User: The target is acylphosphatase from Polaromonas naphthalenivorans.

Target sequence: MQSDKDKTFDSWLVKAIGRVQGVGYRDACIRYARAQDITGWVRNRVDGSVELMLQGSKEQLADMCRWLRDGIPAAHVEKLEVSKVPPPSPRLNRFDRLPNL

Starting nanobody: QVQLVESGGGMVQPGGSLRLSCAASGFTVSSYWMSWVRRAPGKGPEWVSTILPDGSYISYADSVKGRFTISRDNAKNTLYLQMNSLKPEDTALYYCARFTPPTGGEGTYHWGQGTQVTVSS

Modelled complex:
Amino acid sequence: MQSDKDKTFDSWLVKAIGRVQGVGYRDACIRYARAQDITGWVRNRVDGSVELMLQGSKEQLADMCRWLRDGIPAAHVEKLEVSKVPPPSPRLNRFDRLPNL
Amino acid sequence: QVQLVESGGGMVQPGGSLRLSCAASGFTVSSYWMSWVRRAPGKGPEWVSTILPDGSYISYADSVKGRFTISRDNAKNTLYLQMNSLKPEDTALYYCARFTPPTGGEGTYHWGQGTQVTVSS
Repeated sequence: MQSDKDKTFDSWLVKAIGRVQGVGYRDACIRYARAQDITGWVRNRVDGSVELMLQGSKEQLADMCRWLRDGIPAAHVEKLEVSKVPPPSPRLNRFDRLPNL
Repeated sequence: QVQLVESGGGMVQPGGSLRLSCAASGFTVSSYWMSWVRRAPGKGPEWVSTILPDGSYISYADSVKGRFTISRDNAKNTLYLQMNSLKPEDTALYYCARFTPPTGGEGTYHWGQGTQVTVSS
């Protein structure tokens, strides 16, 4: 069921594990997400991972996850963990960097 | 085990204020993605506000920005929603929700039973 004027969107919580901090990964995520009209956020975690929230169509998010694995030359992604956030989820209008946690 | 108990609802005139509380047990509120969701009569659920575990990221639905404030008190293990400048459109059953992300797959919500807010002259 859709609410008025809006389309359904998916919300995925993604954790990138590997050599992903200190290599420009978050800046690259921000540029790519904004270019693809994906909203959400990205932040570093104290366990060395990068955590992302991604919102968009299933196709946009699948494409972004493929890019997250292989699209950033300075990074080495060992694992990408994807969890879906079911409705009702927040509506995010931008793609932001969040404080490290 | 996991319980969320909402309170603080009631009847109020337009322009009034209410503070909702969500007392949590069986988990620590500051460790989870916590949300307020409302269901108006005859409508589906509408997301209202979310606070992330660190408290640094807070978001609001456009319909409540500037009027509602989400917060929490970690010592009391309680989530709050301060609602100011209330409008008849805010009339709804308000739920507290905890999101639990699984490793892979789909996350789940735990819900309270809700507290009724009625805004009427």

Reply: All structures and binding outcomes here are computed predictions, not measurements.

User: With each chain numbered sequentially, the first step makes F99Y and E106F in the binder's CDR3. Phe99 rests on target Val85, and Glu106 on target Lys84. What happens?

Reply: The modelled interaction gets much weaker. No reliable binding arrangement emerges, and the effects of the added hydroxyl and the acid-to-aromatic swap cannot be separated.

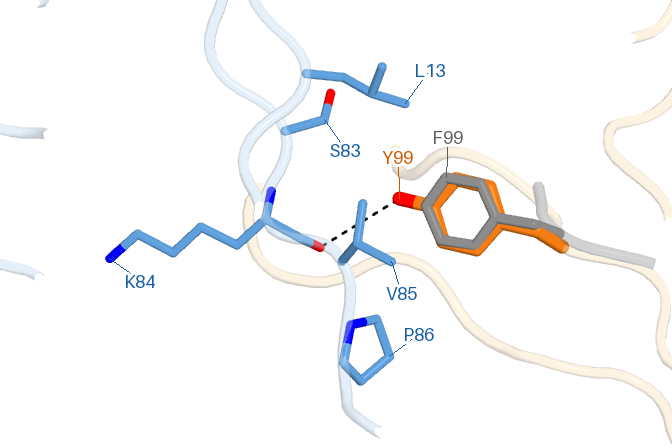
F99Y near target Val85 and Pro86, with the old side chain gray, the new one orange and target residues blue. The close-ups each come from a single predicted structure, whose polar contacts are dashed; the text counts only contacts that most of the models share.

User: What about W33T in CDR1, where tryptophan touches target Met53, Val85 and Pro90?

Reply: This is a far poorer predicted binder, with no dependable placement. Threonine is probably too small to cover that nonpolar patch.

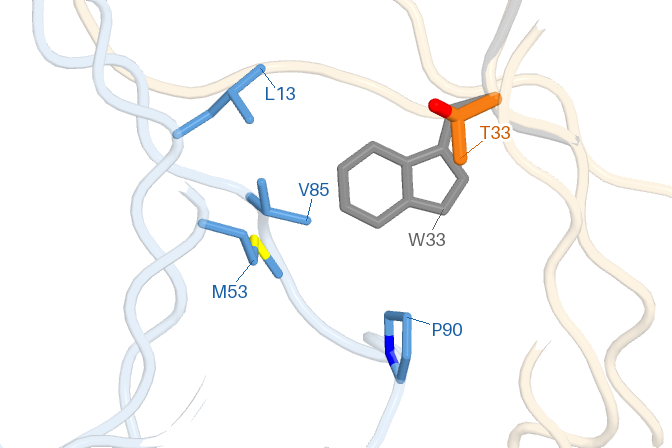
W33T overlaid on the parent's pose, with target Met53, Val85 and Pro90.

User: Tyr109 in CDR3 lies against target Pro86 and hydrogen-bonds to the backbone there and at Pro88. How does Y109F fare?

Reply: It is predicted to be harmful. Its contacts are uncertain, but phenylalanine lacks only the hydroxyl, which suggests those hydrogen bonds matter.

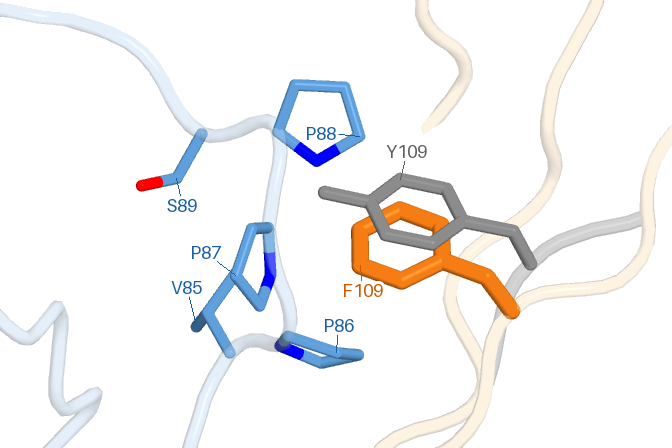
Y109F beside target Pro86, Pro87 and Pro88.

User: And F99Y with Y109Q, changing the residues that meet target Val85, Pro86 and Pro88?

Reply: Predicted binding is much poorer, and the nanobody cannot be placed reliably. Losing the Tyr109 ring may contribute, though neither replacement is isolated.

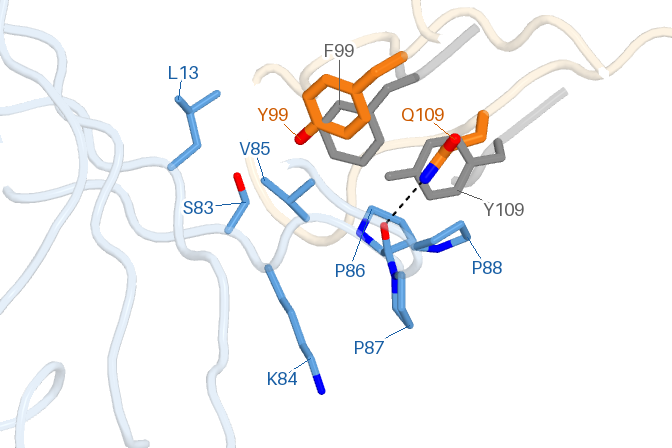
Y109Q and F99Y along target Val85 through Pro88.

User: In CDR2, Leu52 contacts target Trp41. What does L52F do?

Reply: It gives a better predicted binder and becomes the parent sequence. Phe52 keeps target Trp41 and adds Met53 and Pro90, so the larger ring seems to fill this hydrophobic surface more fully.

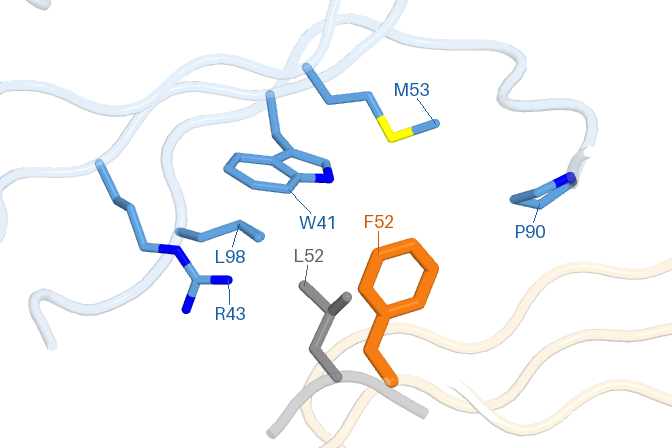
L52F among target Trp41, Met53 and Pro90.

User: In this parent, Ser59 of CDR2 hydrogen-bonds to the backbone of target Arg91. What follows from S59E?

Reply: It is predicted to be harmless, but is not kept. Glu59 leans on target Leu92, perhaps offsetting the loss of both that bond and a salt bridge between binder Asp54 and target Arg43.

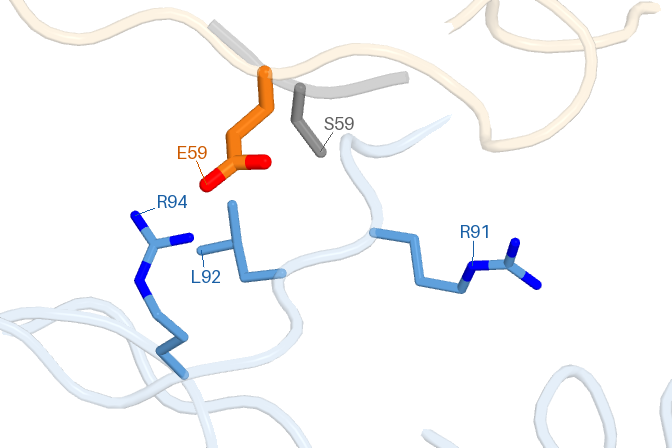
S59E near target Arg91 and Leu92.

User: Binder Glu106 now touches target Lys84 and Pro86. Does E106D change anything?

Reply: Modelled binding is about the same, so the parent sequence stays. The shorter acid touches target Lys84 and bonds to its backbone, while binder Gly105 loses its bond there. Binder Trp33 and Pro53 gain contacts, Phe99 loses one and the Asp54 salt bridge disappears, in shifts that plausibly cancel out.

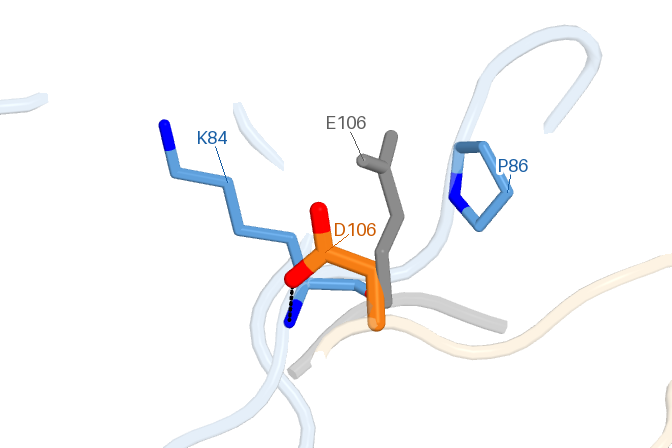
E106D beside target Lys84 and Pro86.

User: Suppose D54N and S59Y replace the CDR2 residues that bond to target Arg43 and Arg91?

Reply: The pair is predicted to be harmless and is not carried forward. Asn54 meets target Leu101, while Tyr59 touches target Leu92 and hydrogen-bonds to Asp96. Binder Tyr57 trades target Trp41 and Leu92 for Pro99 and the Arg97 backbone. It looks like an even exchange.

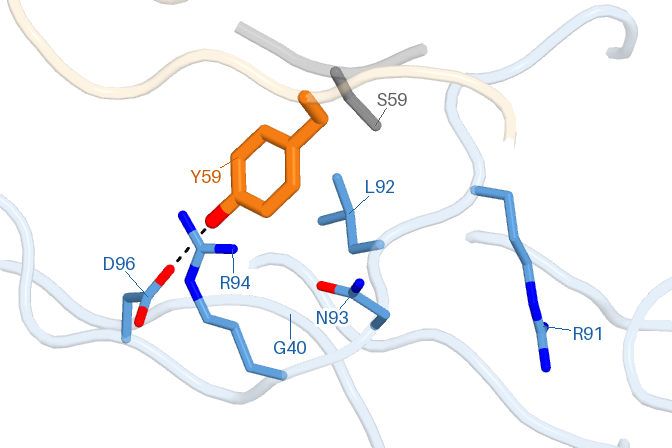
S59Y with target Arg91, Leu92 and Asp96.

User: Tyr57 in the parent sequence sits against target Trp41 and Leu92. How about Y57H?

Reply: The modelled interaction holds steady, and tyrosine is retained. His57 touches target Leu98 instead, binder Phe52 leaves target Trp41, and the Asp54 salt bridge is lost. A smaller, more polar ring appears tolerable here.

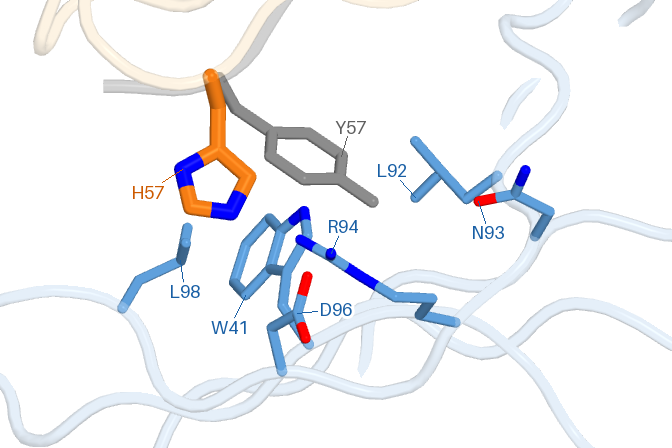
Y57H among target Trp41, Leu92 and Leu98.

User: What if S59N replaces the serine bonded to target Arg91?

Reply: The result is a poorer predicted binder. Asn59 only grazes target Leu92, and binder Asp54 loses its salt bridge. Harmless steps lose that bridge too, so the likelier cause is giving up serine's bond without the packing that glutamate or tyrosine supplies.

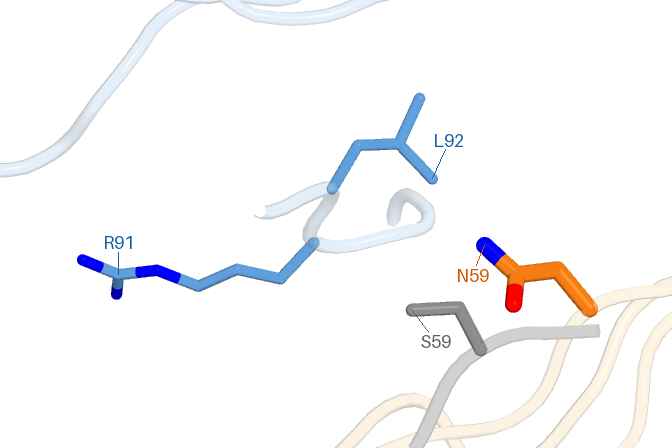
S59N next to target Arg91 and Leu92.

User: How does E106G go, at the position resting on target Lys84 and Pro86?

Reply: It is predicted to be very harmful, leaving no trustworthy pose. Since aspartate is tolerated, an acidic side chain beside the lysine may matter, or glycine may make CDR3 too flexible.

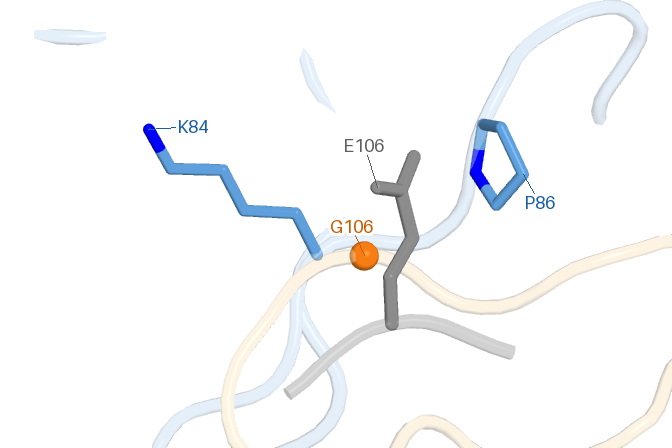
E106G with target Lys84 and Pro86.

User: The next step pairs G104S with Y109Q. Gly104 bonds through its backbone to target Ser83, and Tyr109 engages target Pro86 and Pro88. What is predicted?

Reply: The modelled interaction becomes far weaker, with no clear docking position. Both variants containing Y109Q fare badly, which casts suspicion on it without clearing G104S.

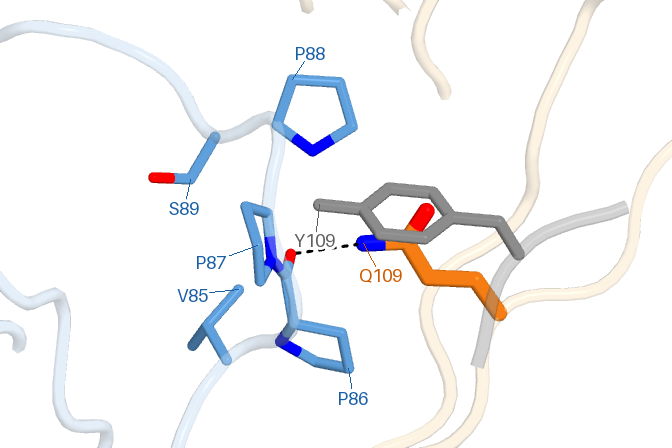
Y109Q facing target Pro86 through Ser89.

User: Binder Gly107 shares a backbone-to-backbone hydrogen bond with target Lys84. What comes of G107L?

Reply: This variant is a much poorer predicted binder. Its contacts are unresolved, but leucine may crowd the closely paired backbones or resist a bend that glycine allows.

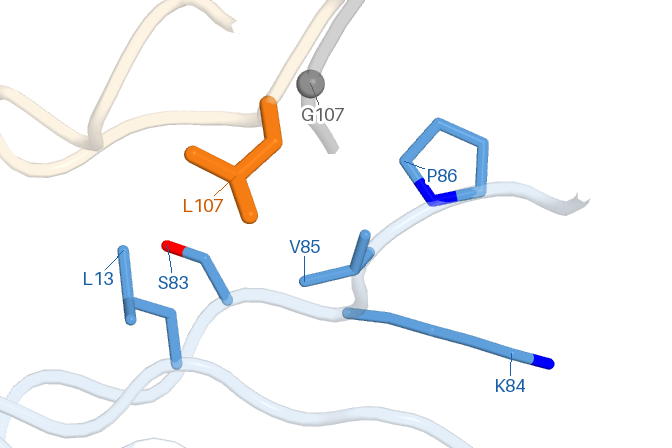
G107L near target Lys84, Val85 and Pro86.

User: And P102S with E106G? Pro102 in CDR3 touches target Ser83 and bonds to it through the backbone, while Glu106 meets target Lys84 and Pro86.

Reply: Together they are predicted to be very harmful, and the pose is uncertain. E106G alone does comparable damage, so this says little about P102S.

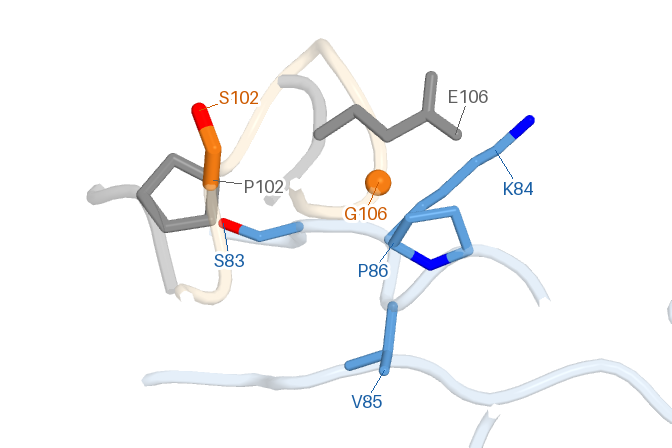
E106G and P102S overlaid on the parent's pose, with target Ser83 through Pro86.

User: What does Y109E do, where tyrosine contacts and bonds to target Pro86 and Pro88?

Reply: Modelled binding weakens sharply, with no convincing arrangement. A charged glutamate has no ring to lay against prolines and cannot donate a hydrogen bond to backbone carbonyls, which probably explains the drop.

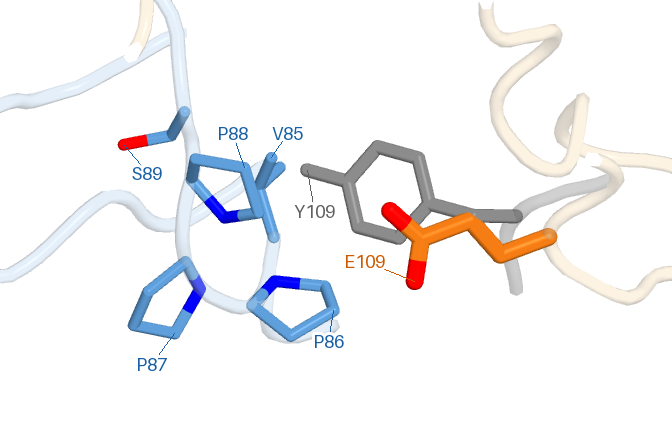
Y109E overlaid on the parent's pose, with target Pro86, Pro87 and Pro88.

User: Binder Asp54 forms the salt bridge with target Arg43. How does D54M turn out?

Reply: The modelled interaction gets stronger, and D54M joins L52F in the parent sequence. Met54 lies against target Leu101. Asparagine also reaches that leucine, in a pair with no net gain, so methionine's nonpolar character may be the advantage.

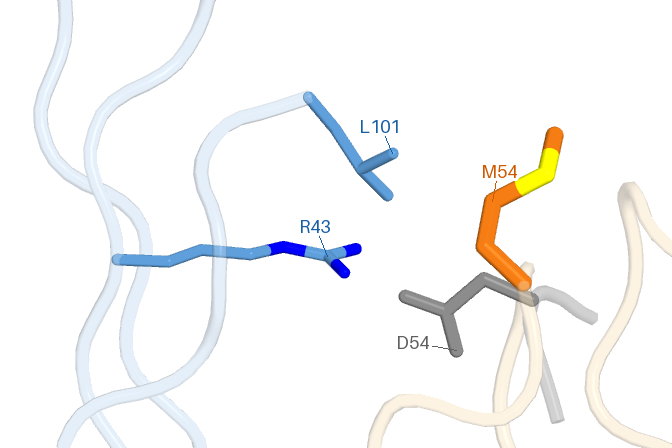
D54M with target Arg43 and Leu101.

User: What about Y32S with P102S? Tyr32 in CDR1 has no consistent target contact, and Pro102 rests on target Ser83.

Reply: The pair is predicted to be helpful, and both are kept. Ser32 also lacks a lasting contact, while the Ser102 backbone bonds to target Ser83. Binder Trp33, Ser56 and Thr103 gain contacts with target Pro90, Arg43 and Glu81, respectively, and binder Phe52 leaves target Met53. The loops may settle more favorably, but neither replacement can take the credit alone.

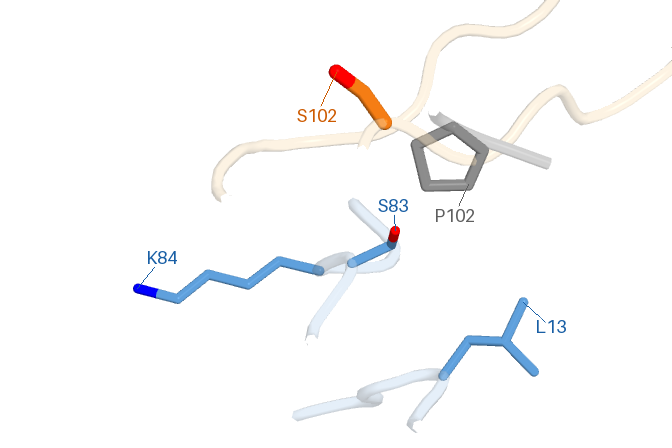
P102S near target Leu13, Ser83 and Lys84.

User: Which design comes out best overall?

Reply: The one carrying Y32S, L52F, D54M and P102S is a far better predicted binder than the start, though confidence in its interface is moderate.

Final sequence: QVQLVESGGGMVQPGGSLRLSCAASGFTVSSSWMSWVRRAPGKGPEWVSTIFPMGSYISYADSVKGRFTISRDNAKNTLYLQMNSLKPEDTALYYCARFTPSTGGEGTYHWGQGTQVTVSS

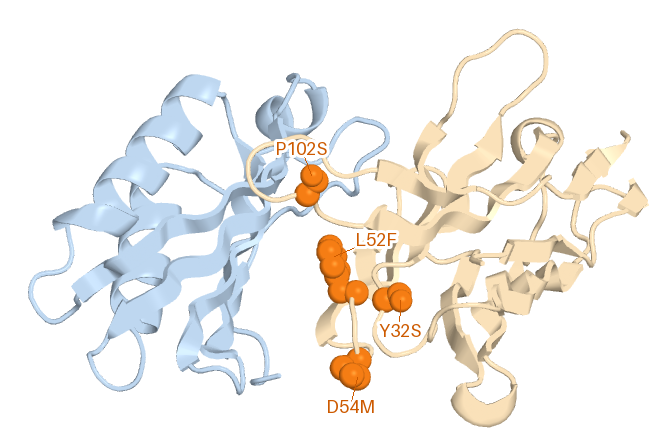
The final complex, with the target pale blue, the binder pale orange and the replaced side chains as orange spheres.

User: What does this target want from a binder?

Reply: The predictions favor aromatic cover for its nonpolar surface: binder Trp33 over target Leu13, Met53, Val85 and Pro90, and binder Tyr109, with both ring and hydroxyl, at target Pro86 and Pro88. Binder Val37, Trp47, Phe99 and Trp111 also line this proline-rich stretch, though none is tested alone.

In CDR2, they favor phenylalanine at 52 near target Trp41 and methionine at 54 against target Leu101, even at the cost of a salt bridge. Binder positions 57 and 59 are more forgiving, apart from asparagine at 59. In CDR3, they favor backbone bonds from glycines 104, 105 and 107 to the target strand at Val82 and Lys84, with an acidic residue at binder position 106.

The replacements they most strongly disfavor shrink Trp33, strip the side chain from 106, add bulk at 107 or remove the ring at 109.